Designing a minibinder against a putative quinol monooxygenase

The starting design is a 92-residue minibinder, a series of strands followed by a helix, and it has no reliably predicted way of sitting on its target, a putative quinol monooxygenase from Zooshikella. All structures and changes in binding described here come from computation, not from experiment.

Target sequence: MKNIIVIAKVESLPEHLEYIQSELLKLVTASRQDTGVIKYDLHQNINNPCQFVFYEIWESEALLEEHEKQEHLKAFIKNTEQKLKSIEIEKLHKVEA

Starting binder sequence: RTIRVRHRRGDVEIELEADDDDVYLTIRRDGRRRRGRVLSLRVVDDDDDDDDDPYVRVFAFVYLGNIGRLINLPFPREYRDEIEELEDLLDQ

Structure prediction before any mutation:
């Protein structure tokens, strides 16, 4: 069973940057406790501080789906949805050389 | 109980519906149909008396295939209660 790579791009509205970064860091801490997570790292664009990228690795799609049901993810969306410019998530498989 | 709300805006039709214990968003444009499972749904209704907006804002986090997106959509205010029922279904 192949691991699932997740690239999640989140852009904050500028006036909410400090709040959004705080919420993103709380999401990292909680998500790293979810069953099936191998990697859950938050990154900030070096030229635009409002743009963030999660790099995630999950053991399986089923475990990623369980993560998607967790209260900490639901809380993150509820707390941030009116303060974000965008969220876009892609689920990927690694292409082996 | 079956809940379904539909709204056409320009050449785009948007539908939210309960299906079993899940909520789905369907987008139709130019004869093409995309349907995705909604992970999070919230209706935001500004109760400001100075606002005669016939719409409420609906925030939906939905997967359309392998792409998840946060979508911010206007819906007619008359559907607020139905959309709140869909929101409640997702909170179970």
């Amino acid at each position: 069973m192949k691991n699932i790579i997740v690239i999640a791009k989140v852009e904050s509205l500028p006036e909410h940057l400090e709040y959004i970064q705080s919420e993103l860091l709380k999401l990292v801490t909680a998500s790293r406790q979810d069953t099936g997570v191998i990697k859950y790292d938050l990154h900030q664009n070096i030229n635009n501080p409002c743009q963030f990228v999660f790099y995630e690795i999950w053991e399986s799609e089923a475990l990623l789906e369980e993560h998607e049901k967790q209260e900490h993810l639901k809380a993150f969306i509820k707390n941030t949805e009116q303060k974000l410019k965008s969220i876009e998530i892609e689920k990927l498989h690694k292409v082996e050389a | 109980r079956t809940i379904r709300v539909r709204h056409r805006r320009g050449d785009v039709e948007i539908e939210l519906e309960a299906d079993d214990d899940d909520v789905y968003l369907t987008i139709r444009r130019d004869g093409r149909r995309r349907r995705g499972r909604v992970l999070s749904l919230r209706v935001v209704d500004d109760d400001d008396d100075d606002d005669d907006d016939p719409y409420v804002r609906v925030f939906a986090f939905v997967y359309l295939g392998n792409i998840g997106r946060l979508i911010n959509l206007p819906f007619p205010r008359e559907y607020r209660d139905e959309i709140e029922e869909l929101e409640d279904l997702l909170d179970q």

Each design changes the running best, which at first is the starting binder. What does L70F do, putting an aromatic ring on the binder's sixth strand, where Leu70 has no contacts that can be trusted? The change is computed to be unfavorable. The binder still has no definite placement, so contacts cannot explain the result.

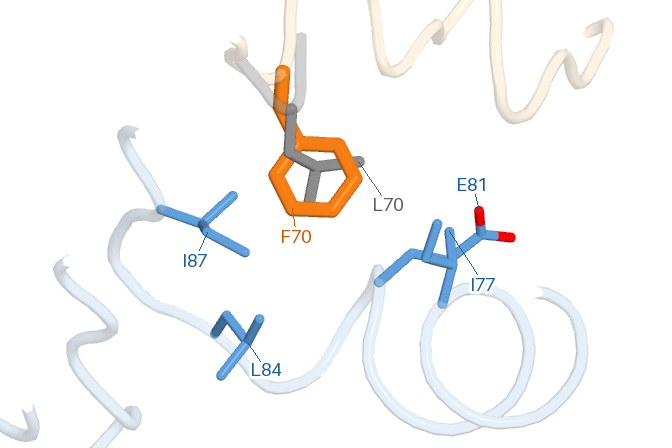
L70F near target Ile77, Glu81, Leu84 and Ile87, with the old side chain in gray, the new one in orange and target residues in blue. The close-ups each come from a single predicted structure, whose polar contacts are dashed; the discussion ignores those that don't recur across predictions.

How does L70D fare, giving the same leucine's place to a short, negatively charged side chain? It is expected to reduce affinity, and the placement stays uncertain. Leucine outperforms both a ring and a charge here, and the starting design remains the running best.

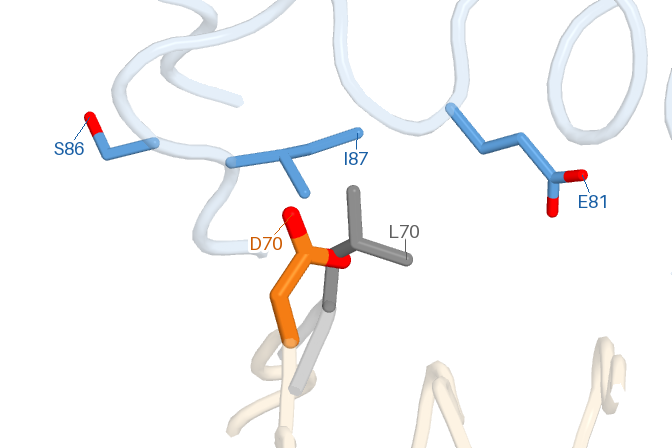
L70D with target Glu81, Ser86 and Ile87.

What follows from F61L on the fifth strand, where binder Phe61 likewise has no dependable partners? The modelled interface improves, and this becomes the running best. The binder now takes a well-defined position, with its Leu61 against target Ile77 and Ile89. These hydrophobic residues lie on a helix and a strand of the target, and an aliphatic side chain probably fits between them more easily than a broad, rigid ring.

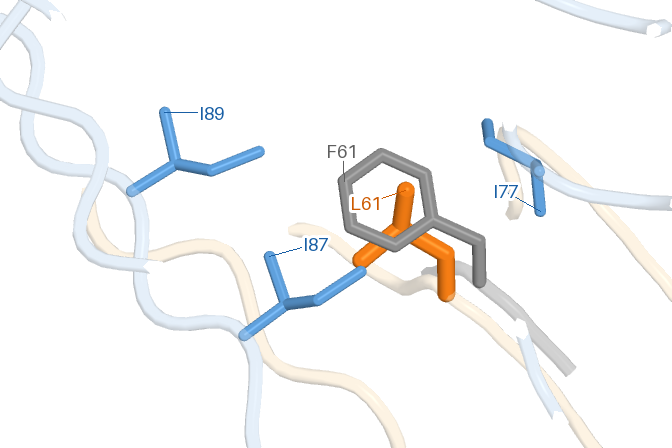
F61L with target Ile77, Ile87 and Ile89.

On the fourth strand, binder Leu39 rests against target Glu68. What happens with L39T? The change is predicted to boost binding and is carried forward. Thr39 has no persistent partner in this design, while binder Arg69 comes against target Glu88 and binder Ser40 leaves target Ile77. The benefit may come from taking a greasy side chain away from a carboxylate, which prefers water or hydrogen-bond donors.

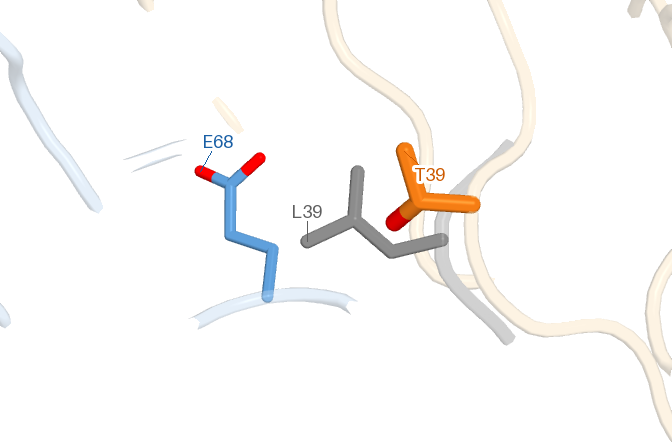
L39T beside target Glu68.

Further along that strand, binder Arg42 forms a salt bridge with target Glu81 and a hydrogen bond to the backbone of target Lys78, touching both and lying near the lysine's positive charge. How does R42V compare? It is expected to enhance affinity and becomes the running best. The binder shifts, and Val42 settles against target Lys74, Ile77 and Lys78. Binder Arg37 gains a salt bridge with target Glu65, and binder Thr39 now touches that glutamate and hydrogen-bonds to target Glu68. In exchange, binder Val44 and Phe59 lose target Gln82, and binder Leu70 loses target Glu81. Valine plausibly removes a repulsion while matching the isoleucine and the hydrocarbon stems of the lysines.

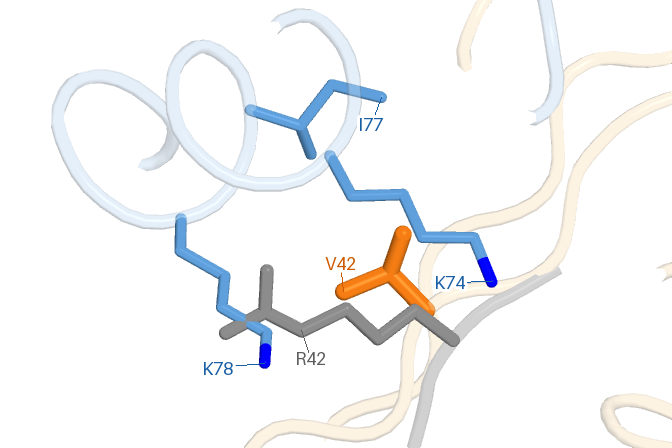
R42V with target Lys74, Ile77 and Lys78, the old binder laid onto the new pose.

Binder Phe59, on the fifth strand, lies against target Ile77 and Glu81, and binder Ile67, on the sixth, against target Glu88 and Glu90. What does F59G/I67R bring? The pair is computed to be favorable, and both changes stay. Gly59 only grazes target Ile77, while Arg67 forms a salt bridge with target Glu90. Binder Arg57 comes against target Glu81, although binder Thr39 and Val42 lose touch with target Glu65 and Lys78, respectively. A positive charge should suit this acidic strand, and removing the ring may make room for Arg57, but neither change can be credited alone.

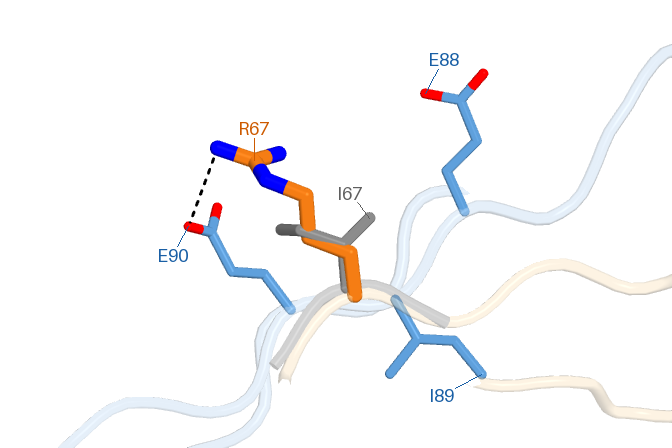
I67R with target Glu88, Ile89 and Glu90.

What about P74T/D81R/L90V? Binder Pro74, on the sixth strand, and Asp81, in the helix, have no lasting target contacts, while binder Leu90, also helical, hydrogen-bonds through its backbone to target Lys69. The modelled interface improves, and all three changes join the running best. Thr74 and Arg81 also lack regular partners, and Val90 only brushes target Lys69, which now bonds to the backbone of binder Gln92. Binder Asp91 is no longer close to target Glu71. Relief of that repulsion may help, though the contacts do not show which change is responsible.

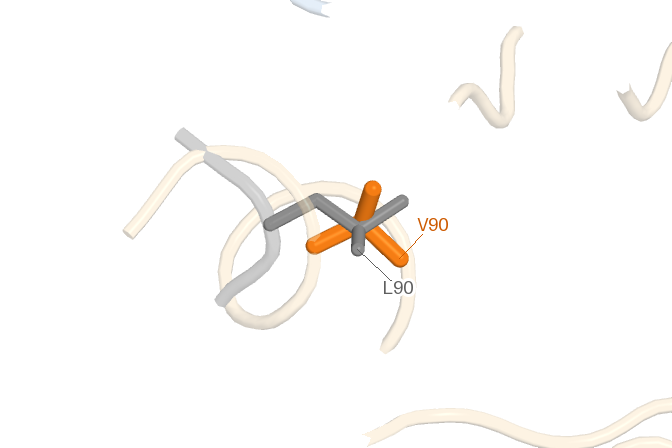
L90V, with no target residue near enough to be drawn.

Binder Arg69, on the sixth strand, lies along target Glu88 and forms a salt bridge with it. What is the effect of R69W? Predicted binding is about the same, so the running best keeps arginine. Tryptophan still covers target Glu88 without pairing charges, and the salt bridge from binder Arg67 to target Glu90 becomes a simple contact. Either these bridges add little, or the ring's packing makes up for them.

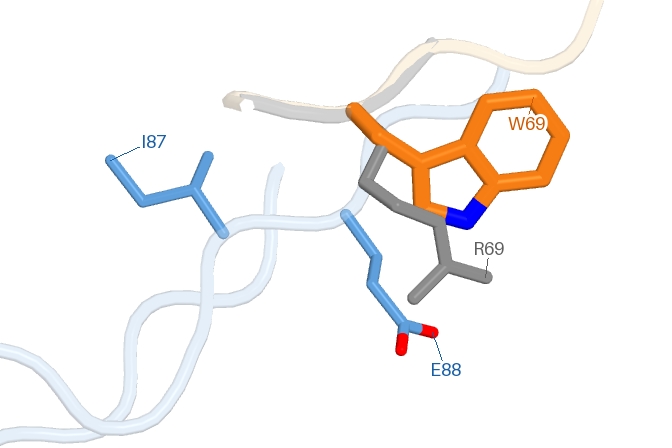
R69W with target Ile87 and Glu88.

Binder Gly68 and Leu70 make backbone-to-backbone hydrogen bonds with target Ile89 and Ile87, respectively, pairing strand with strand, and the leucine also nestles against target Ile77 and Ile87. How does G68V/L70F fare? The modelled interface deteriorates sharply, and the binder loses its defined placement. Extra bulk may hold the two backbones too far apart to pair. L70F is already unfavorable in the starting design, so the valine's share of the damage is unknown.

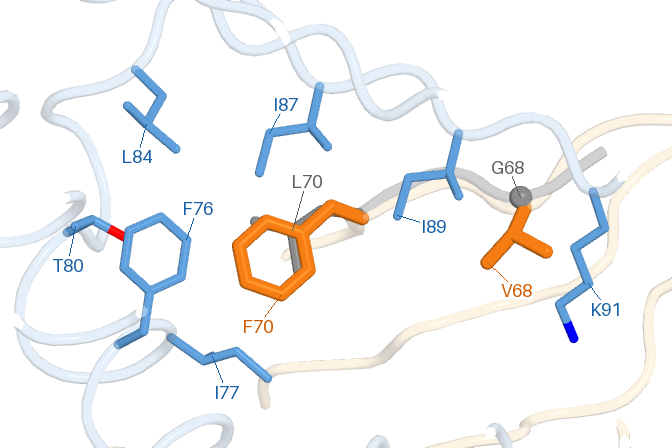
G68V/L70F among target Phe76, Ile77, Thr80, Leu84, Ile87, Ile89 and Lys91.

In the loop before the sixth strand, binder Asn66 touches target Lys91, pairs with it backbone to backbone and makes a further hydrogen bond to its main chain. What does N66W do? It is predicted to diminish binding. Trp66 leans on target Glu90, and the bonds to Lys91 are gone. Binder Arg67 gains a salt bridge with target Glu88, but binder Tyr63 and Arg69 lose their packing against target Glu68 and Glu88, respectively. Asparagine's small amide probably secures the end of the strand pairing in a way that a large ring cannot.

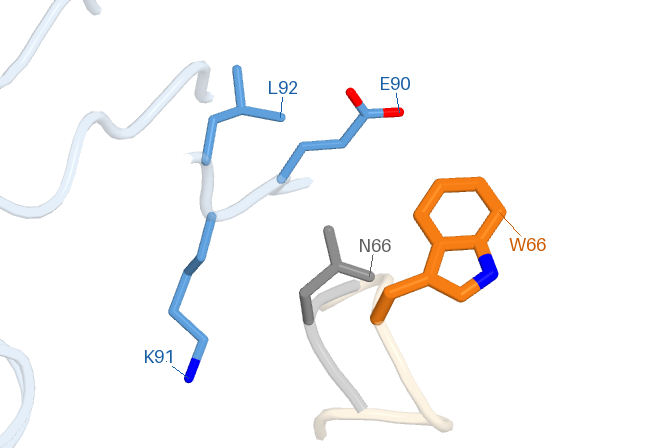
N66W with target Glu90, Lys91 and Leu92.

In the running best, binder Leu61 now sits against target Glu68. What comes of L61I, which moves the side chain's branch closer to the backbone? Expected affinity is essentially unchanged, and leucine stays. Ile61 meets target Ile77 instead, and binder Ser40 takes over from Thr39 in resting against target Glu68. The position seems to accept either aliphatic shape.

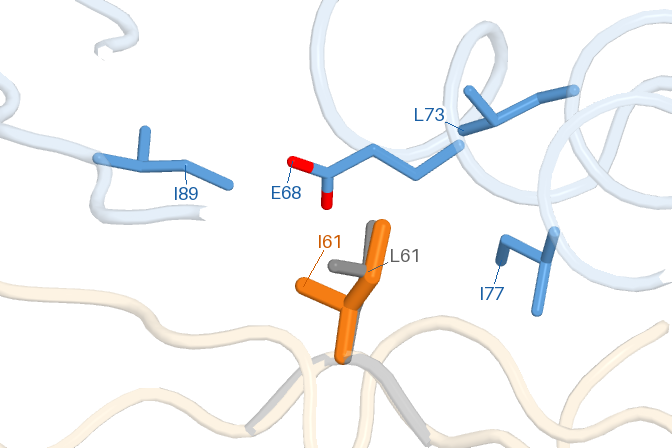
L61I with target Glu68, Leu73, Ile77 and Ile89.

What if binder Asn66, with its hydrogen bonds to target Lys91, becomes acidic through N66E? The change is computed to be unfavorable. Glu66 makes only glancing contact with target Ile89 and forms no salt bridge with the lysine. Binder Tyr63, Arg67 and Arg69 gain and lose the same contacts as with tryptophan. That such different replacements behave alike suggests that the cost lies in losing asparagine's fit to the target backbone.

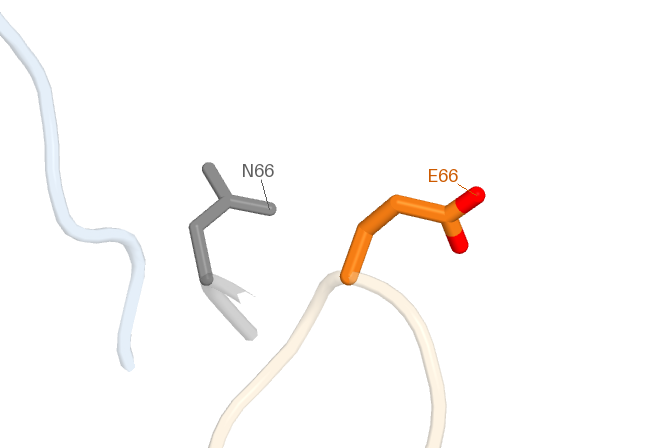
N66E, with the old binder laid onto the new pose and no target residue near enough to be drawn.

Binder Thr39 and Leu61 both touch target Glu68, the threonine with a hydrogen bond, while binder Thr74 has no regular partner. How does T39L/L61F/T74P turn out? It is expected to reduce affinity greatly, and no reliable placement remains. All three changes restore starting residues. The earlier single changes make positions 39 and 61 the likely causes, although a contribution from the proline cannot be excluded.

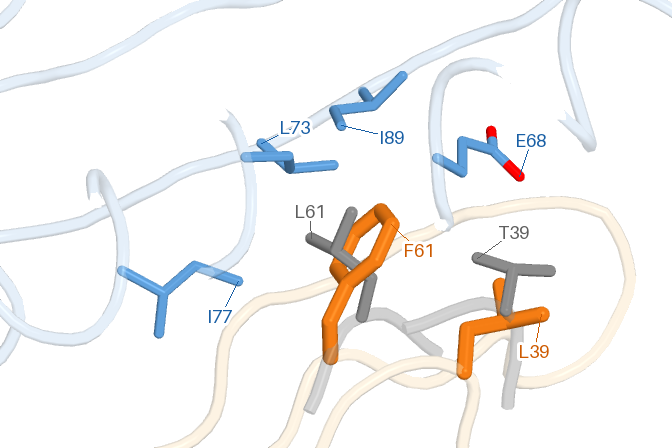
T39L/L61F with target Glu68, Leu73, Ile77 and Ile89.

And V42S/L61F/E87I? Binder Val42 rests on target Lys74 and Ile77, binder Leu61 on target Glu68, and binder Glu87, in the helix, forms a salt bridge with target Lys74. This design is computed to be strongly unfavorable. The binder shifts, with Ser42 hydrogen-bonding to target Glu81, Phe61 lying against target Ile87 and Ile89, and the new isoleucine finding no lasting partner. Binder Arg67 and Leu70 gain packing against target Glu90 and Glu81, respectively, but binder Arg37 loses its bridge to target Glu65 and binder Thr39 lets go of target Glu68. The ring may displace the binder while the other changes loosen its hold on the target helix, though their effects cannot be separated.

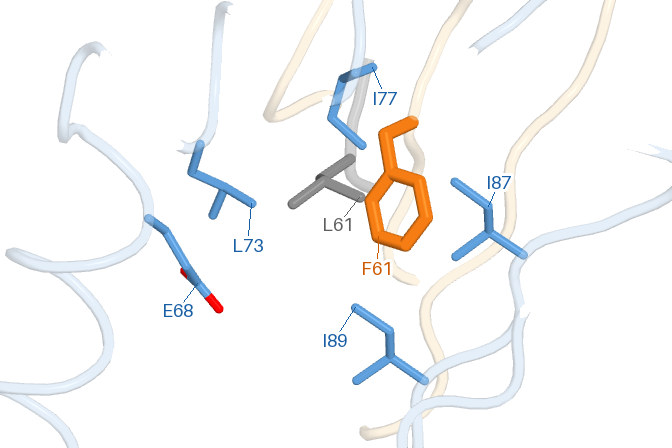
L61F with target Glu68, Leu73, Ile77, Ile87 and Ile89.

Binder Val43, on the fourth strand, just reaches target Lys78, and binder Arg69 pairs its charge with target Glu88. What does V43L/R69I do? The modelled interface is about as good as before, and neither change is kept. Leu43 is similarly peripheral, and Ile69 only skims target Ile87 and Glu88, while binder Arg67 adds packing against target Glu90. Together with R69W, this suggests that the salt bridge at position 69 is dispensable.

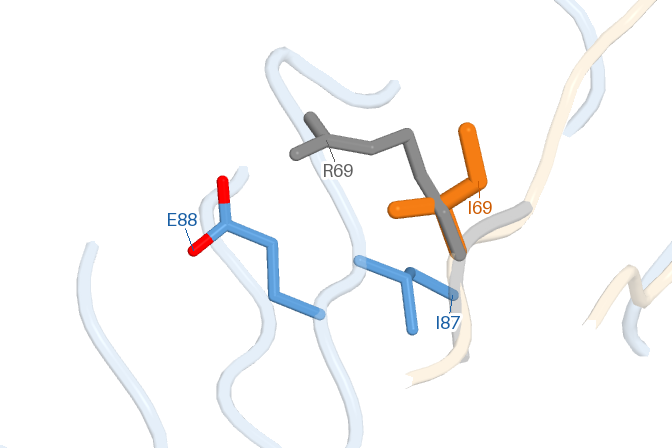
R69I with target Ile87 and Glu88.

What happens with L41R/N66F/D91A? Binder Leu41, on the fourth strand, lightly touches target Lys74, binder Asn66 bonds to the backbone of target Lys91, and binder Asp91, in the helix, forms a salt bridge with target Lys74. The design is predicted to diminish binding severely, and the binder can no longer be placed with confidence. Losing asparagine is a likely contributor, given the other changes at position 66. Adding a positive charge and removing a negative one near target Lys74 may compound the loss.

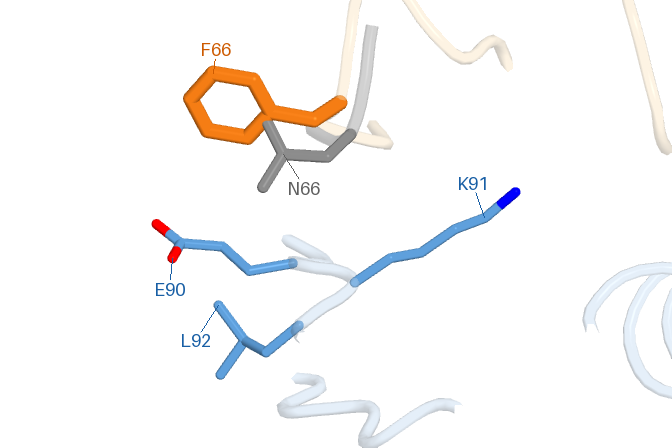
N66F with target Glu90, Lys91 and Leu92.

How does L41Y fare alone, replacing the binder leucine that grazes target Lys74? The modelled interface deteriorates. Tyr41 makes the same faint contact, and packing against target Glu68 passes from binder Thr39 to Ser40. That exchange also occurs with the neutral L61I, so the contacts do not explain this result.

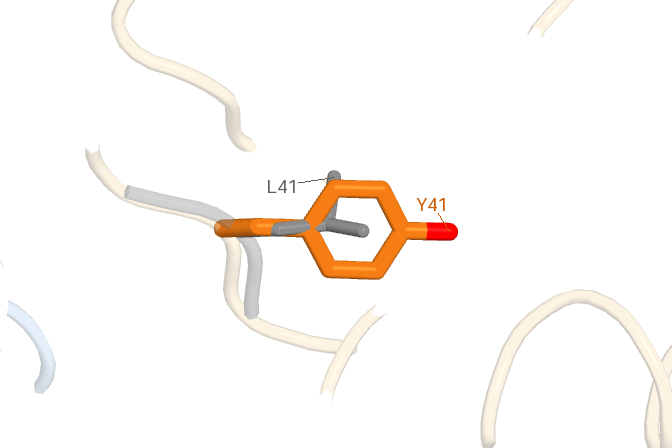
L41Y, with no target residue near enough to be drawn.

Binder Leu61 lies against target Glu68, while binder Ile71, on the sixth strand, has no consistent target contact. What comes of L61I/I71Y? The pair is computed to be roughly neutral, and the running best stands. Ile61 again meets target Ile77, Tyr71 finds no partner, and binder Arg69 loses its packing against target Glu88. The ring is probably tolerated because it lies outside the interface.

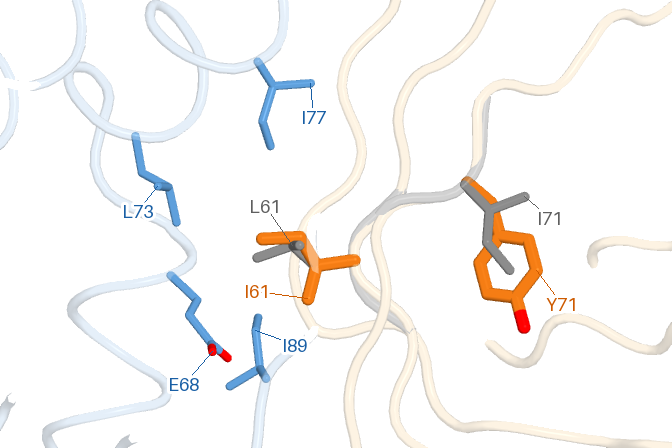
L61I/I71Y with target Glu68, Leu73, Ile77 and Ile89.

What does D91G do to the binder, whose Asp91 forms a salt bridge with target Lys74? Expected affinity hardly moves, and aspartate stays. Gly91 just brushes target Lys69, and binder Glu87 also loses its bridge to target Lys74. These charge pairs seem to contribute little, perhaps because water competes for them.

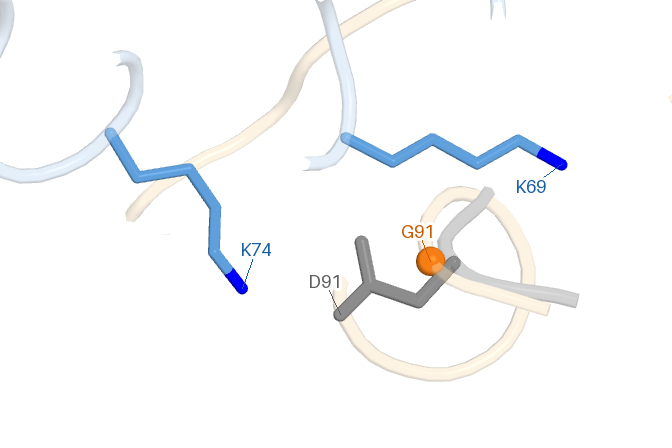
D91G with target Lys69 and Lys74.

The best design overall carries L39T/R42V/F59G/F61L/I67R/P74T/D81R/L90V. It has a confidently modelled interface and is predicted to bind far better than the starting design.

Its sequence is: RTIRVRHRRGDVEIELEADDDDVYLTIRRDGRRRRGRVTSLVVVDDDDDDDDDPYVRVGALVYLGNRGRLINLTFPREYRREIEELEDLVDQ

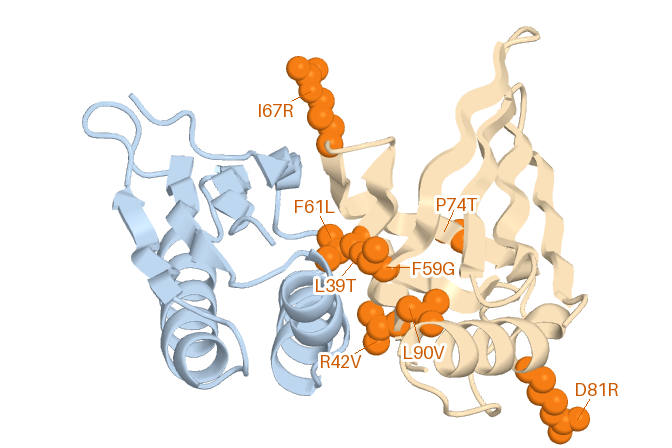
The whole final complex, with the target in pale blue, the binder in pale orange and side chains that differ from the start as orange spheres.

Against this target, the predictions favor a binder that pairs its backbone with the target's strand, as binder Asn66, Gly68 and Leu70 do with target Lys91, Ile89 and Ile87. Asparagine is preferred at position 66, and Gly68 and Leu70 are best kept together. Around target Ile77, they favor modest aliphatic side chains: valine at binder position 42, leucine or isoleucine at 61, and leucine at 70.

For the target's glutamates, the predictions favor polar or positive partners. Threonine is preferred to leucine at binder position 39, and it hydrogen-bonds to target Glu68, as do binder Ser40 and Tyr63. Binder Arg37, Arg57 and Arg67 pair with target Glu65, Glu81 and Glu90, respectively, though none is tested alone, and the salt bridges from binder Arg69, Glu87 and Asp91 appear optional. The predictions argue against aromatic rings at binder positions 41, 61, 66 and 70, acidic residues at 66 and 70, and arginine at 42 beside the target's lysines.